Designing a nanobody against a DUF721 domain

How can a binder cover greasy side chains while accommodating the charged ones among them? That is the problem posed by this site on a DUF721 domain-containing protein from Candidatus Yanofskybacteria, where a helix, a loop and an exposed strand mix hydrophobic residues with lysine, arginine and aspartate. All structures and binding effects described here are computed predictions, not measurements.

Target sequence: MFKSIGIITEKRKNFFKNRITKDNSVKDAMEEFLNIFFIKEKKLFKNKITVVISGNNLIISAPNKIVANEMAMRIGELTMIFKKKNLLFDRVIIK

Starting nanobody: QVQLVESGGGLVQAGGSLRLSCAASGSISSFILMGWYRQAPGKQRELVAVIDSRGIPFYADSVEGRSTISSDNAKNTVYLQLSSLKPEDTAVYYCNAVRRDRYNPLAVYHYWGQGTQVTVSS

Modelled complex:
């Protein structure tokens, strides 16, 4: 019983560690991107741009369509930041 | 539909050189970025080099100074020249391309080749 519980806890701990690490890396990449292209607006947008990882897909939610379009115009630069951090996605969607 | 086909891998002695090619089924001018990743056994896939549509390259620290990425739009092909090869460069090398979705300009897709093995012996 305790050995089985220990194995389950260790597997769960590794899952959370890997998930937290990837989530933090994506948040760091978004912060870098906002600092480069949205530095004056970053304070206004700080808690209004959210990211969700679903499998190999990344969904970025912008506070409005204007911000979404501005981010999409610079999606190449954002993708490069992801590549430099070895963040791999099949799709990146801004909504 | 985009297809990427890698070639040029193989067995090479340390200190040697290889040129990898990635031929695309369509115009490479449509891609935002093209590049190369590699995956050694037991490791995560990692970036090697990438080139944007303007021809501006970026190299991972591990290959900087020993690699050159270039593109040939007429042949729809991206090349990676590796020199001064080391045993730690042994990996499967994957071509990657990134394109804005044709129907949703707020989305990008990544396309991957099947990989080509590079083995560097001491």
């Amino acid at each position: 019983m305790f050995k089985s519980i220990g194995i389950i806890t260790e597997k769960r701990k590794n899952f959370f560690k890997n998930r937290i690490t990837k989530d933090n890396s994506v948040k760091d990449a978004m912060e870098e991107f906002l600092n480069i292209f949205f530095i004056k607006e970053k304070k206004l947008f700080k808690n209004k741009i959210t990211v969700v990882i679903s499998g190999n897909n990344l969904i970025i939610s912008a506070p409005n369509k204007i911000v979404a379009n501005e981010m999409a115009m610079r999606i190449g630069e954002l993708t490069m930041i992801f590549k430099k951090k070895n963040l791999l996605f099949d799709r990146v969607i801004i909504k | 539909q985009v297809q990427l086909v890698e070639s040029g891998g193989g067995l090479v002695q340390a200190g040697g050189s290889l040129r990898l090619s990635c031929a695309a089924s369509g115009s490479i001018s449509s891609f935002i970025l093209m590049g190369w990743y590699r995956q050694a056994p037991g490791k995560q896939r990692e970036l090697v080099a990438v080139i944007d549509s303007r021809g501006i390259p970026f190299y991972a620290d591990s290959v900087e100074g020993r690699s050159t990425i270039s593109s040939d739009n007429a042949k729809n092909t991206v090349y990676l020249q590796l020199s001064s090869l080391k045993p730690e460069d042994t990996a499967v090398y994957y071509c990657n391309a990134v394109r804005r979705d044709r129907y949703n300009p707020l989305a990008v897709y990544h396309y991957w080749g099947q990989g080509t093995q590079v083995t560097v012996s001491s």

Numbering is sequential along each chain rather than by an antibody scheme. At the start, the nanobody's CDR3 loop pairs its backbone with target D90, V92 and I94, while CDR1, CDR2 and the framework meet the helix and loop. Every mutation is in the binder, and each design is built from and compared with the working design, the best so far.

What does H110K do to CDR3, where H110 lies against target F89 and D90 and forms a backbone hydrogen bond with D90?

Result: Predicted binding is greatly reduced, and no reliable binding pose emerges. Although D90 is acidic, target K83 is also nearby and may repel the lysine.

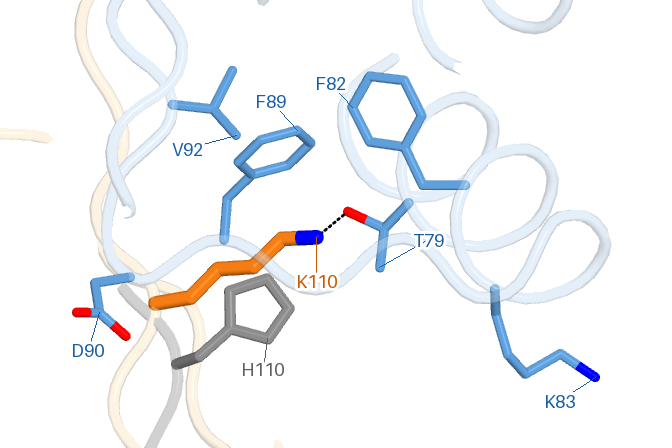
H110K near target K83, F89 and D90, with the old side chain gray, the new one orange and target residues blue. In every panel, a dashed line is a polar contact in that particular model; the text follows the consensus of the predictions, so the two can differ.

Does I32L matter, given that this CDR1 isoleucine only grazes target I75 and G76?

Result: Predicted affinity increases, and I32L enters the working design. Leucine touches the same residues just as lightly, so the contacts do not explain the gain.

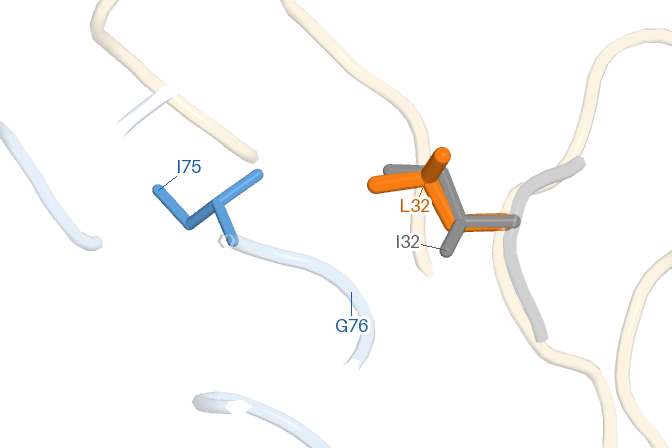
I32L beside target I75 and G76.

What about L33H+F58L+L106I? In CDR1, L33 rests against target T79, M80 and K83; in CDR2, F58 meets K84; and in CDR3, L106 touches A68 and I94, pairing backbones with I94.

Result: Predicted affinity decreases sharply, and the model cannot place the binder with confidence. A polar histidine, a lost ring or branching near the paired backbone could each be responsible.

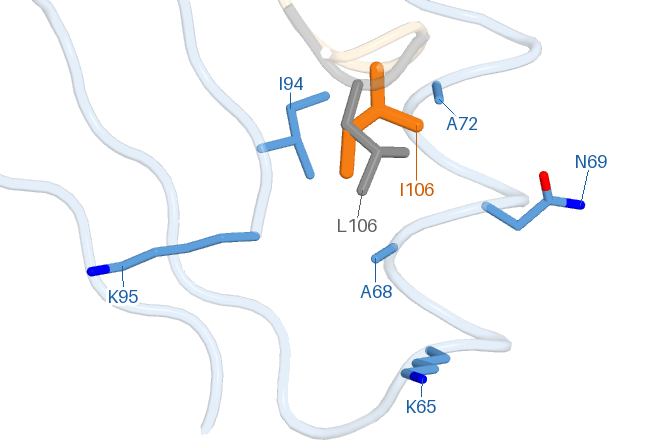
L106I near target A68, A72 and I94.

Can L32N put an amide where leucine brushes target I75 and G76?

Result: The mutation is expected to reduce affinity severely, leaving no dependable pose. Such light contact hardly accounts for this; position 32 may instead help shape the binder's own loop.

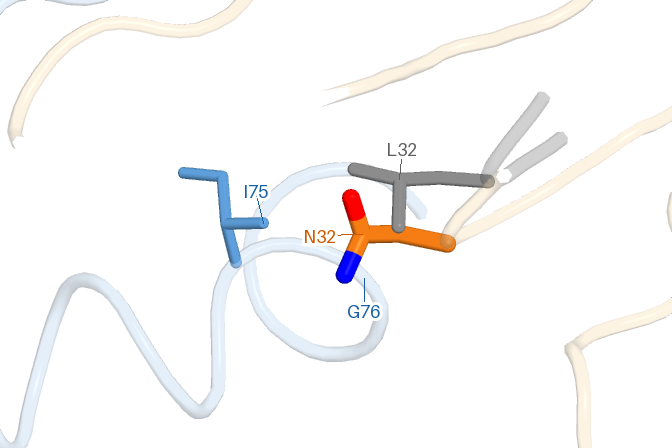
L32N beside target I75 and G76.

What follows from L33D+F58V+P105A, which alters the contacts with target T79, M80, K83 and K84, plus a CDR3 proline that skims A72?

Result: Predicted binding is reduced, and the nanobody adopts a different pose. D33 touches target F16 and forms a salt bridge with R19, V58 meets R12, K13 and F16, and A105 makes no consistent contact. Lost hydrophobic cover on the original helix may explain the move.

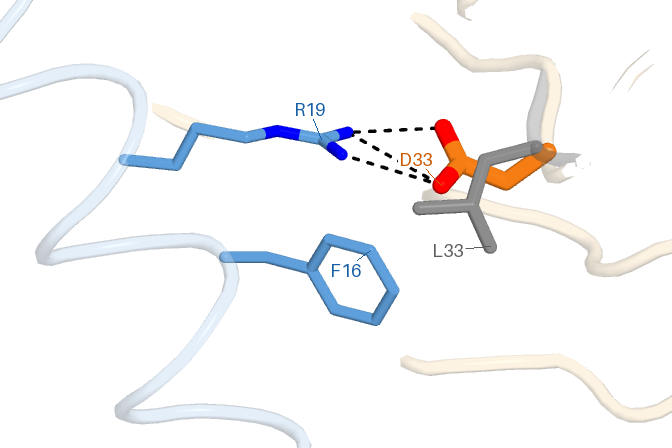
L33D with target F16 and R19.

How does F58D+L106G+Y109S fare? Binder F58 covers target K84, L106 covers A68 and I94, and Y109 in CDR3 lies along R91 and hydrogen-bonds to it.

Result: Predicted affinity decreases. D58 forms a salt bridge with K84, and binder D101 gains one with R91, but G106 keeps only its backbone bond and S109 just grazes D90 and R91. The new charge pairs apparently fail to repay the lost packing.

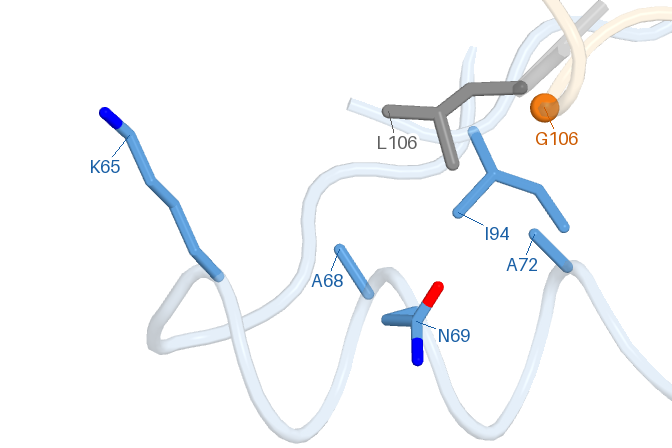
L106G near target A68 and I94.

Is there room for L32M+V50F+Y109L? Binder L32 brushes target I75 and G76, V50 in CDR2 meets M80 and K83, and Y109 contacts R91.

Result: Predicted binding is essentially unchanged, so the working design stays. M32 sits more firmly against I75, F50 keeps valine's partners, and L109 touches R91 without a hydrogen bond. Gains and losses may cancel.

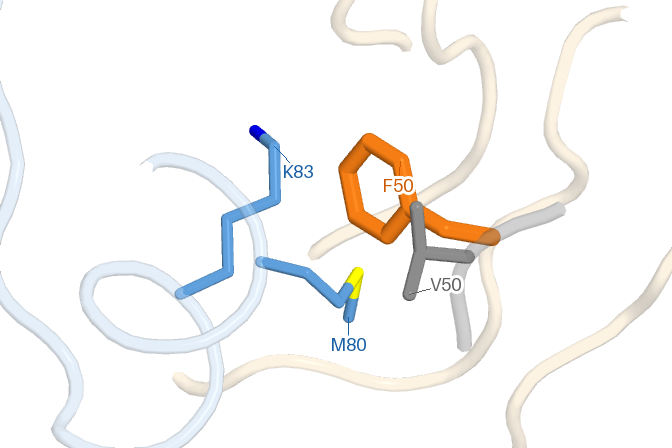
V50F beside target M80 and K83.

What happens with F58K, replacing the ring that lies against target K84?

Result: Predicted affinity falls steeply, with no trustworthy pose. The change removes a flat surface for K84's hydrocarbon stem and probably sets like charges side by side.

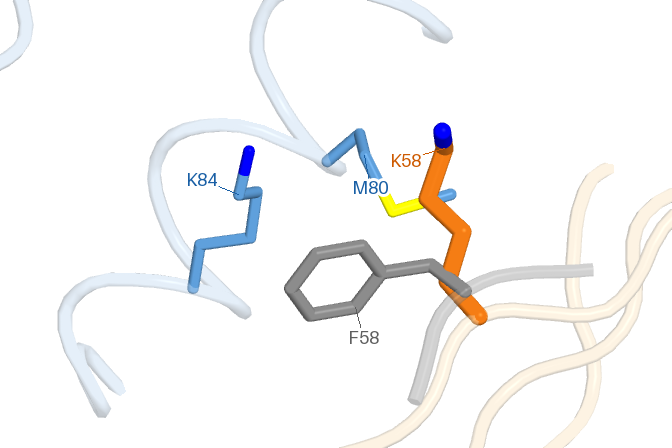
F58K near target M80 and K84.

How about V98R, where a small CDR3 valine touches target T79?

Result: Predicted binding is much reduced, and the placement becomes uncertain. Arginine is probably too long for this spot, and it brings positive charge toward K83.

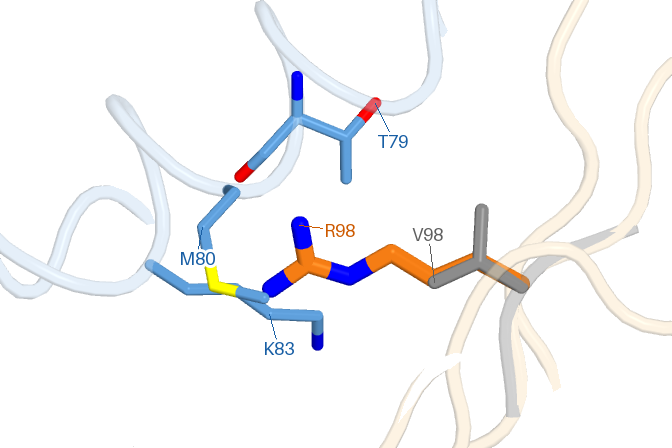
V98R near target T79, M80 and K83.

Can V108R replace the CDR3 valine that contacts target I75 and V92 and pairs backbones with V92?

Result: A large loss of affinity is predicted, and no convincing pose is found. Valine points into a hydrophobic groove between helix and strand, where burying a bulky charge is likely costly.

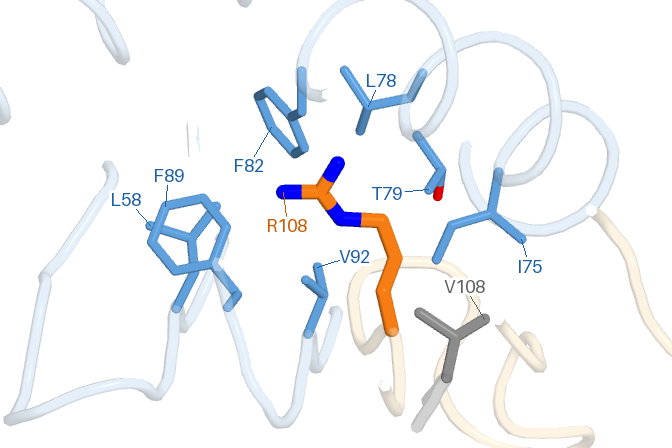
V108R among target I75, T79, F89 and V92.

What if the mutations stay uncharged, as in L32Y+L106I+V108L? The old residues touch target I75 and G76, A68 and I94, and I75 and V92, respectively.

Result: Predicted binding is again greatly reduced, without a reliable pose. Crowding at position 32 or 108 is plausible, but L106I also appears in an earlier large loss, so the cause stays open.

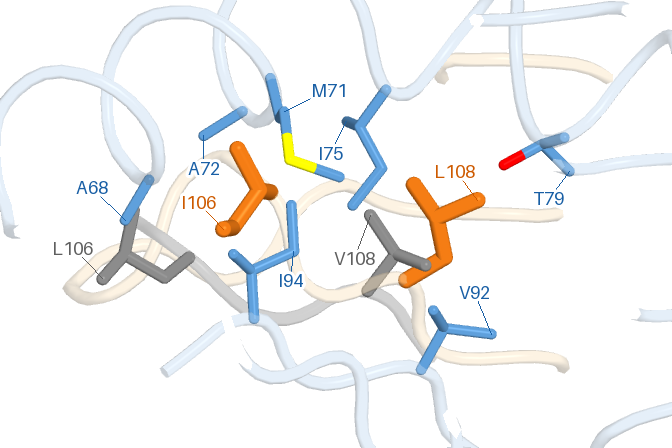
L106I and V108L near target A68, I75, V92 and I94.

What does F58V do by itself to the contact between phenylalanine and target K84?

Result: Predicted affinity decreases. Valine still reaches K84 and also touches M80, yet it probably covers the lysine's stem less well than a broad ring.

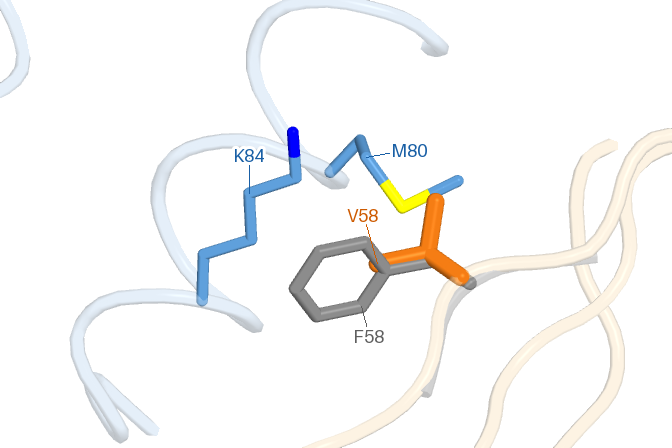
F58V beside target M80 and K84.

How does H110F compare with the histidine lying against target F89 and D90?

Result: The mutation is expected to enhance affinity, and it joins I32L in the working design. Phenylalanine keeps those contacts and the backbone bond while also reaching T79 and V92. The larger, nonpolar ring probably fills more of the space between helix and strand.

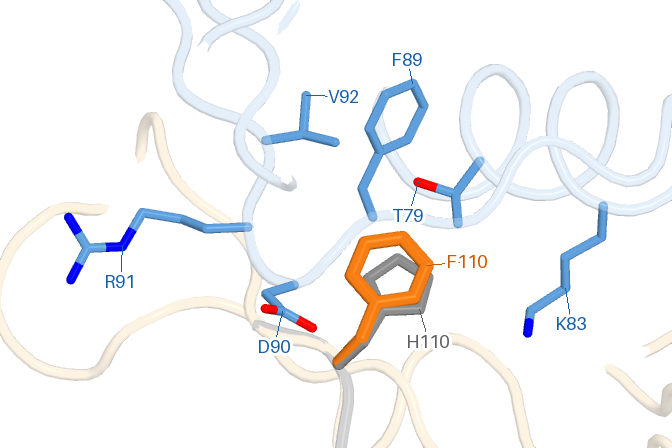
H110F among target T79, F89, D90 and V92.

What comes of L33R+V98L+F110K, at three positions that all touch target T79, with L33 also meeting M80 and K83 and F110 meeting F89, D90 and V92?

Result: Predicted affinity drops heavily, and the pose is unresolved. Added positive charges near K83 are a likely cause, consistent with H110K, though V98L cannot be judged separately.

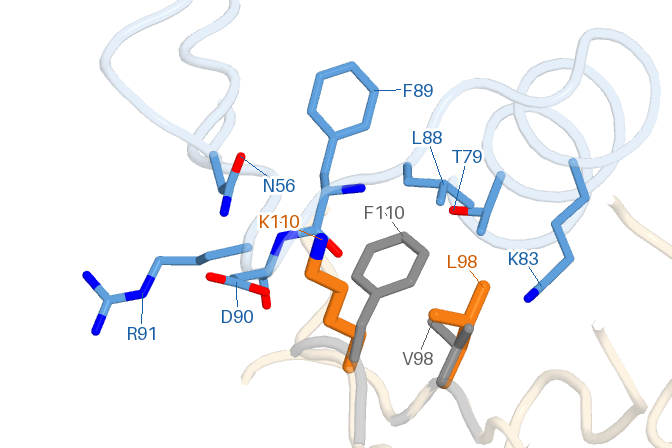
F110K and V98L near target T79, K83, F89 and D90.

Does F58Y, adding a hydroxyl to the ring against target K84, make a difference?

Result: Predicted binding is about the same, and F58 stays. Tyrosine keeps the K84 contact, suggesting that the ring matters and the hydroxyl adds little.

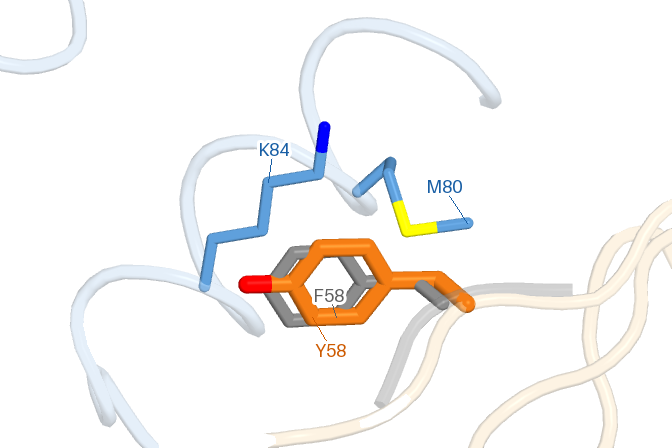
F58Y beside target M80 and K84.

How does CDR3 respond to L106Y+Y109N+F110Y? Binder L106 touches target A68 and I94, Y109 rests along R91, and F110 meets T79, F89, D90 and V92.

Result: Predicted binding is improved, and all three mutations enter the working design. Y106 extends its contacts to N69 and A72, N109 hydrogen-bonds to R91, and binder D101 gains a salt bridge with R91. Y110 loses T79 and V92, but the backbone pairing holds. Wider helix coverage and better partners for R91 may both contribute, though no single mutation can be credited.

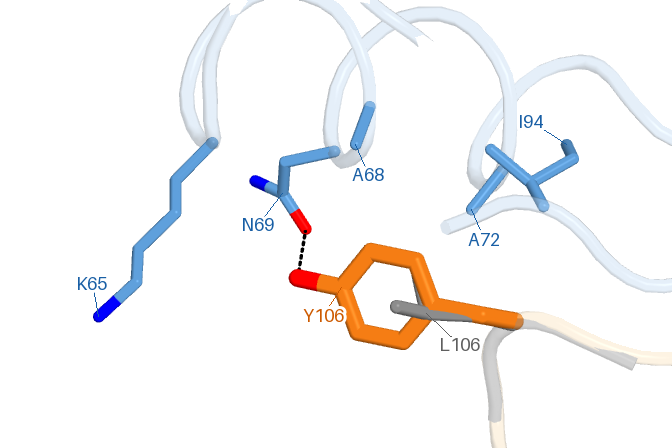
L106Y near target A68, N69, A72 and I94.

What is the effect of N96R, at the CDR3 asparagine that hydrogen-bonds to target K83?

Result: Predicted affinity decreases markedly, and no credible pose remains. Arginine cannot accept lysine's hydrogen bond and probably both crowds and repels it.

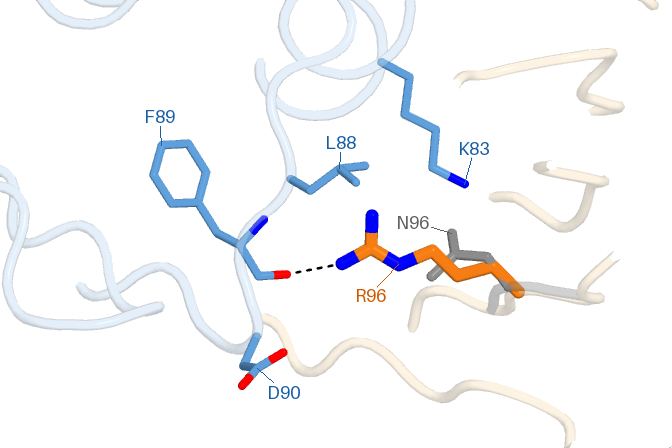
N96R near target K83, L88 and F89.

Where does R100K+Y106K+Y110D lead? In CDR3, R100 hydrogen-bonds to the backbone of target A72, Y106 covers A68, N69, A72 and I94, and Y110 meets F89 and D90.

Result: Predicted binding is roughly unchanged, so the working design stands. K100 loses the hydrogen bond and only skims A72 and I75, while K106 keeps all but the N69 contact. D110 retains its position's contacts and adds a salt bridge with K83, which may offset those losses.

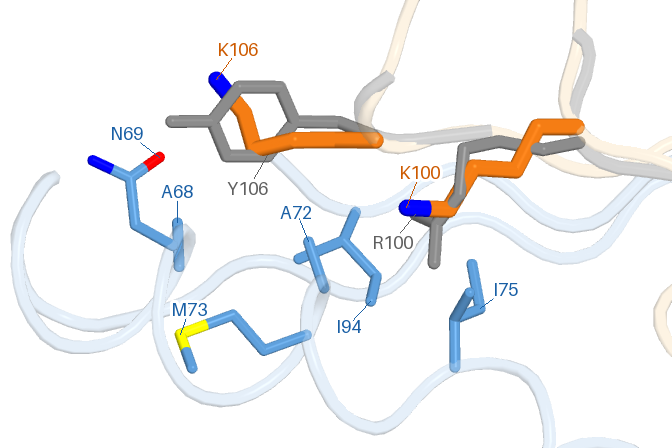
Y106K and R100K near target A68, A72, I75 and I94.

The best design overall is I32L+L106Y+Y109N+H110Y, with a confidently modelled interface and predicted binding greatly improved over the start.

Final nanobody: QVQLVESGGGLVQAGGSLRLSCAASGSISSFLLMGWYRQAPGKQRELVAVIDSRGIPFYADSVEGRSTISSDNAKNTVYLQLSSLKPEDTAVYYCNAVRRDRYNPYAVNYYWGQGTQVTVSS

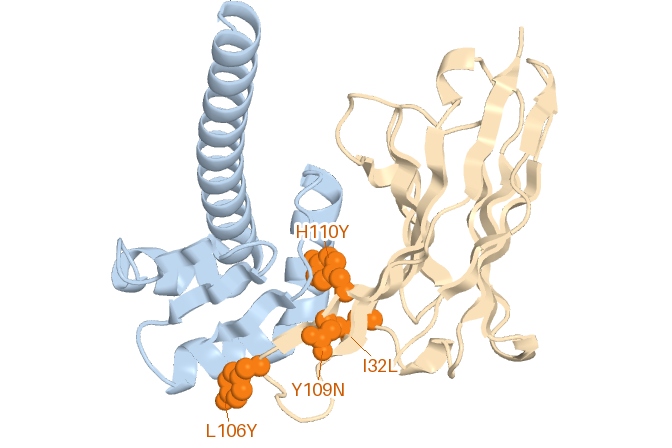
The final complex, with the target pale blue, the binder pale orange and side chains that differ from the start as orange spheres.

So what does this target want? The predictions favor a CDR3 whose positions 106, 108 and 110 pair backbones with the target strand. They favor a side chain long enough to reach the helix at 106, a compact hydrophobe at 108, and phenylalanine or tyrosine at 110, where aspartate is also tolerated in combination. Binder N109 and D101 give target R91 polar partners.

Along the helix, the favored design keeps hydrophobic L33, V50 and V98, an aromatic ring at 58 against target K84, and the hydrogen bond acceptors Y37 and N96 at target K83. Framework R45 and W112 cover target L88. Leucine is preferred at 32, despite its light contact.

Above all, the predictions argue against new positive charge at binder positions 58, 96, 98, 108 and 110, which face the target's lysines or its hydrophobic groove. They also disfavor asparagine at 32 and giving up broad packing for salt bridges.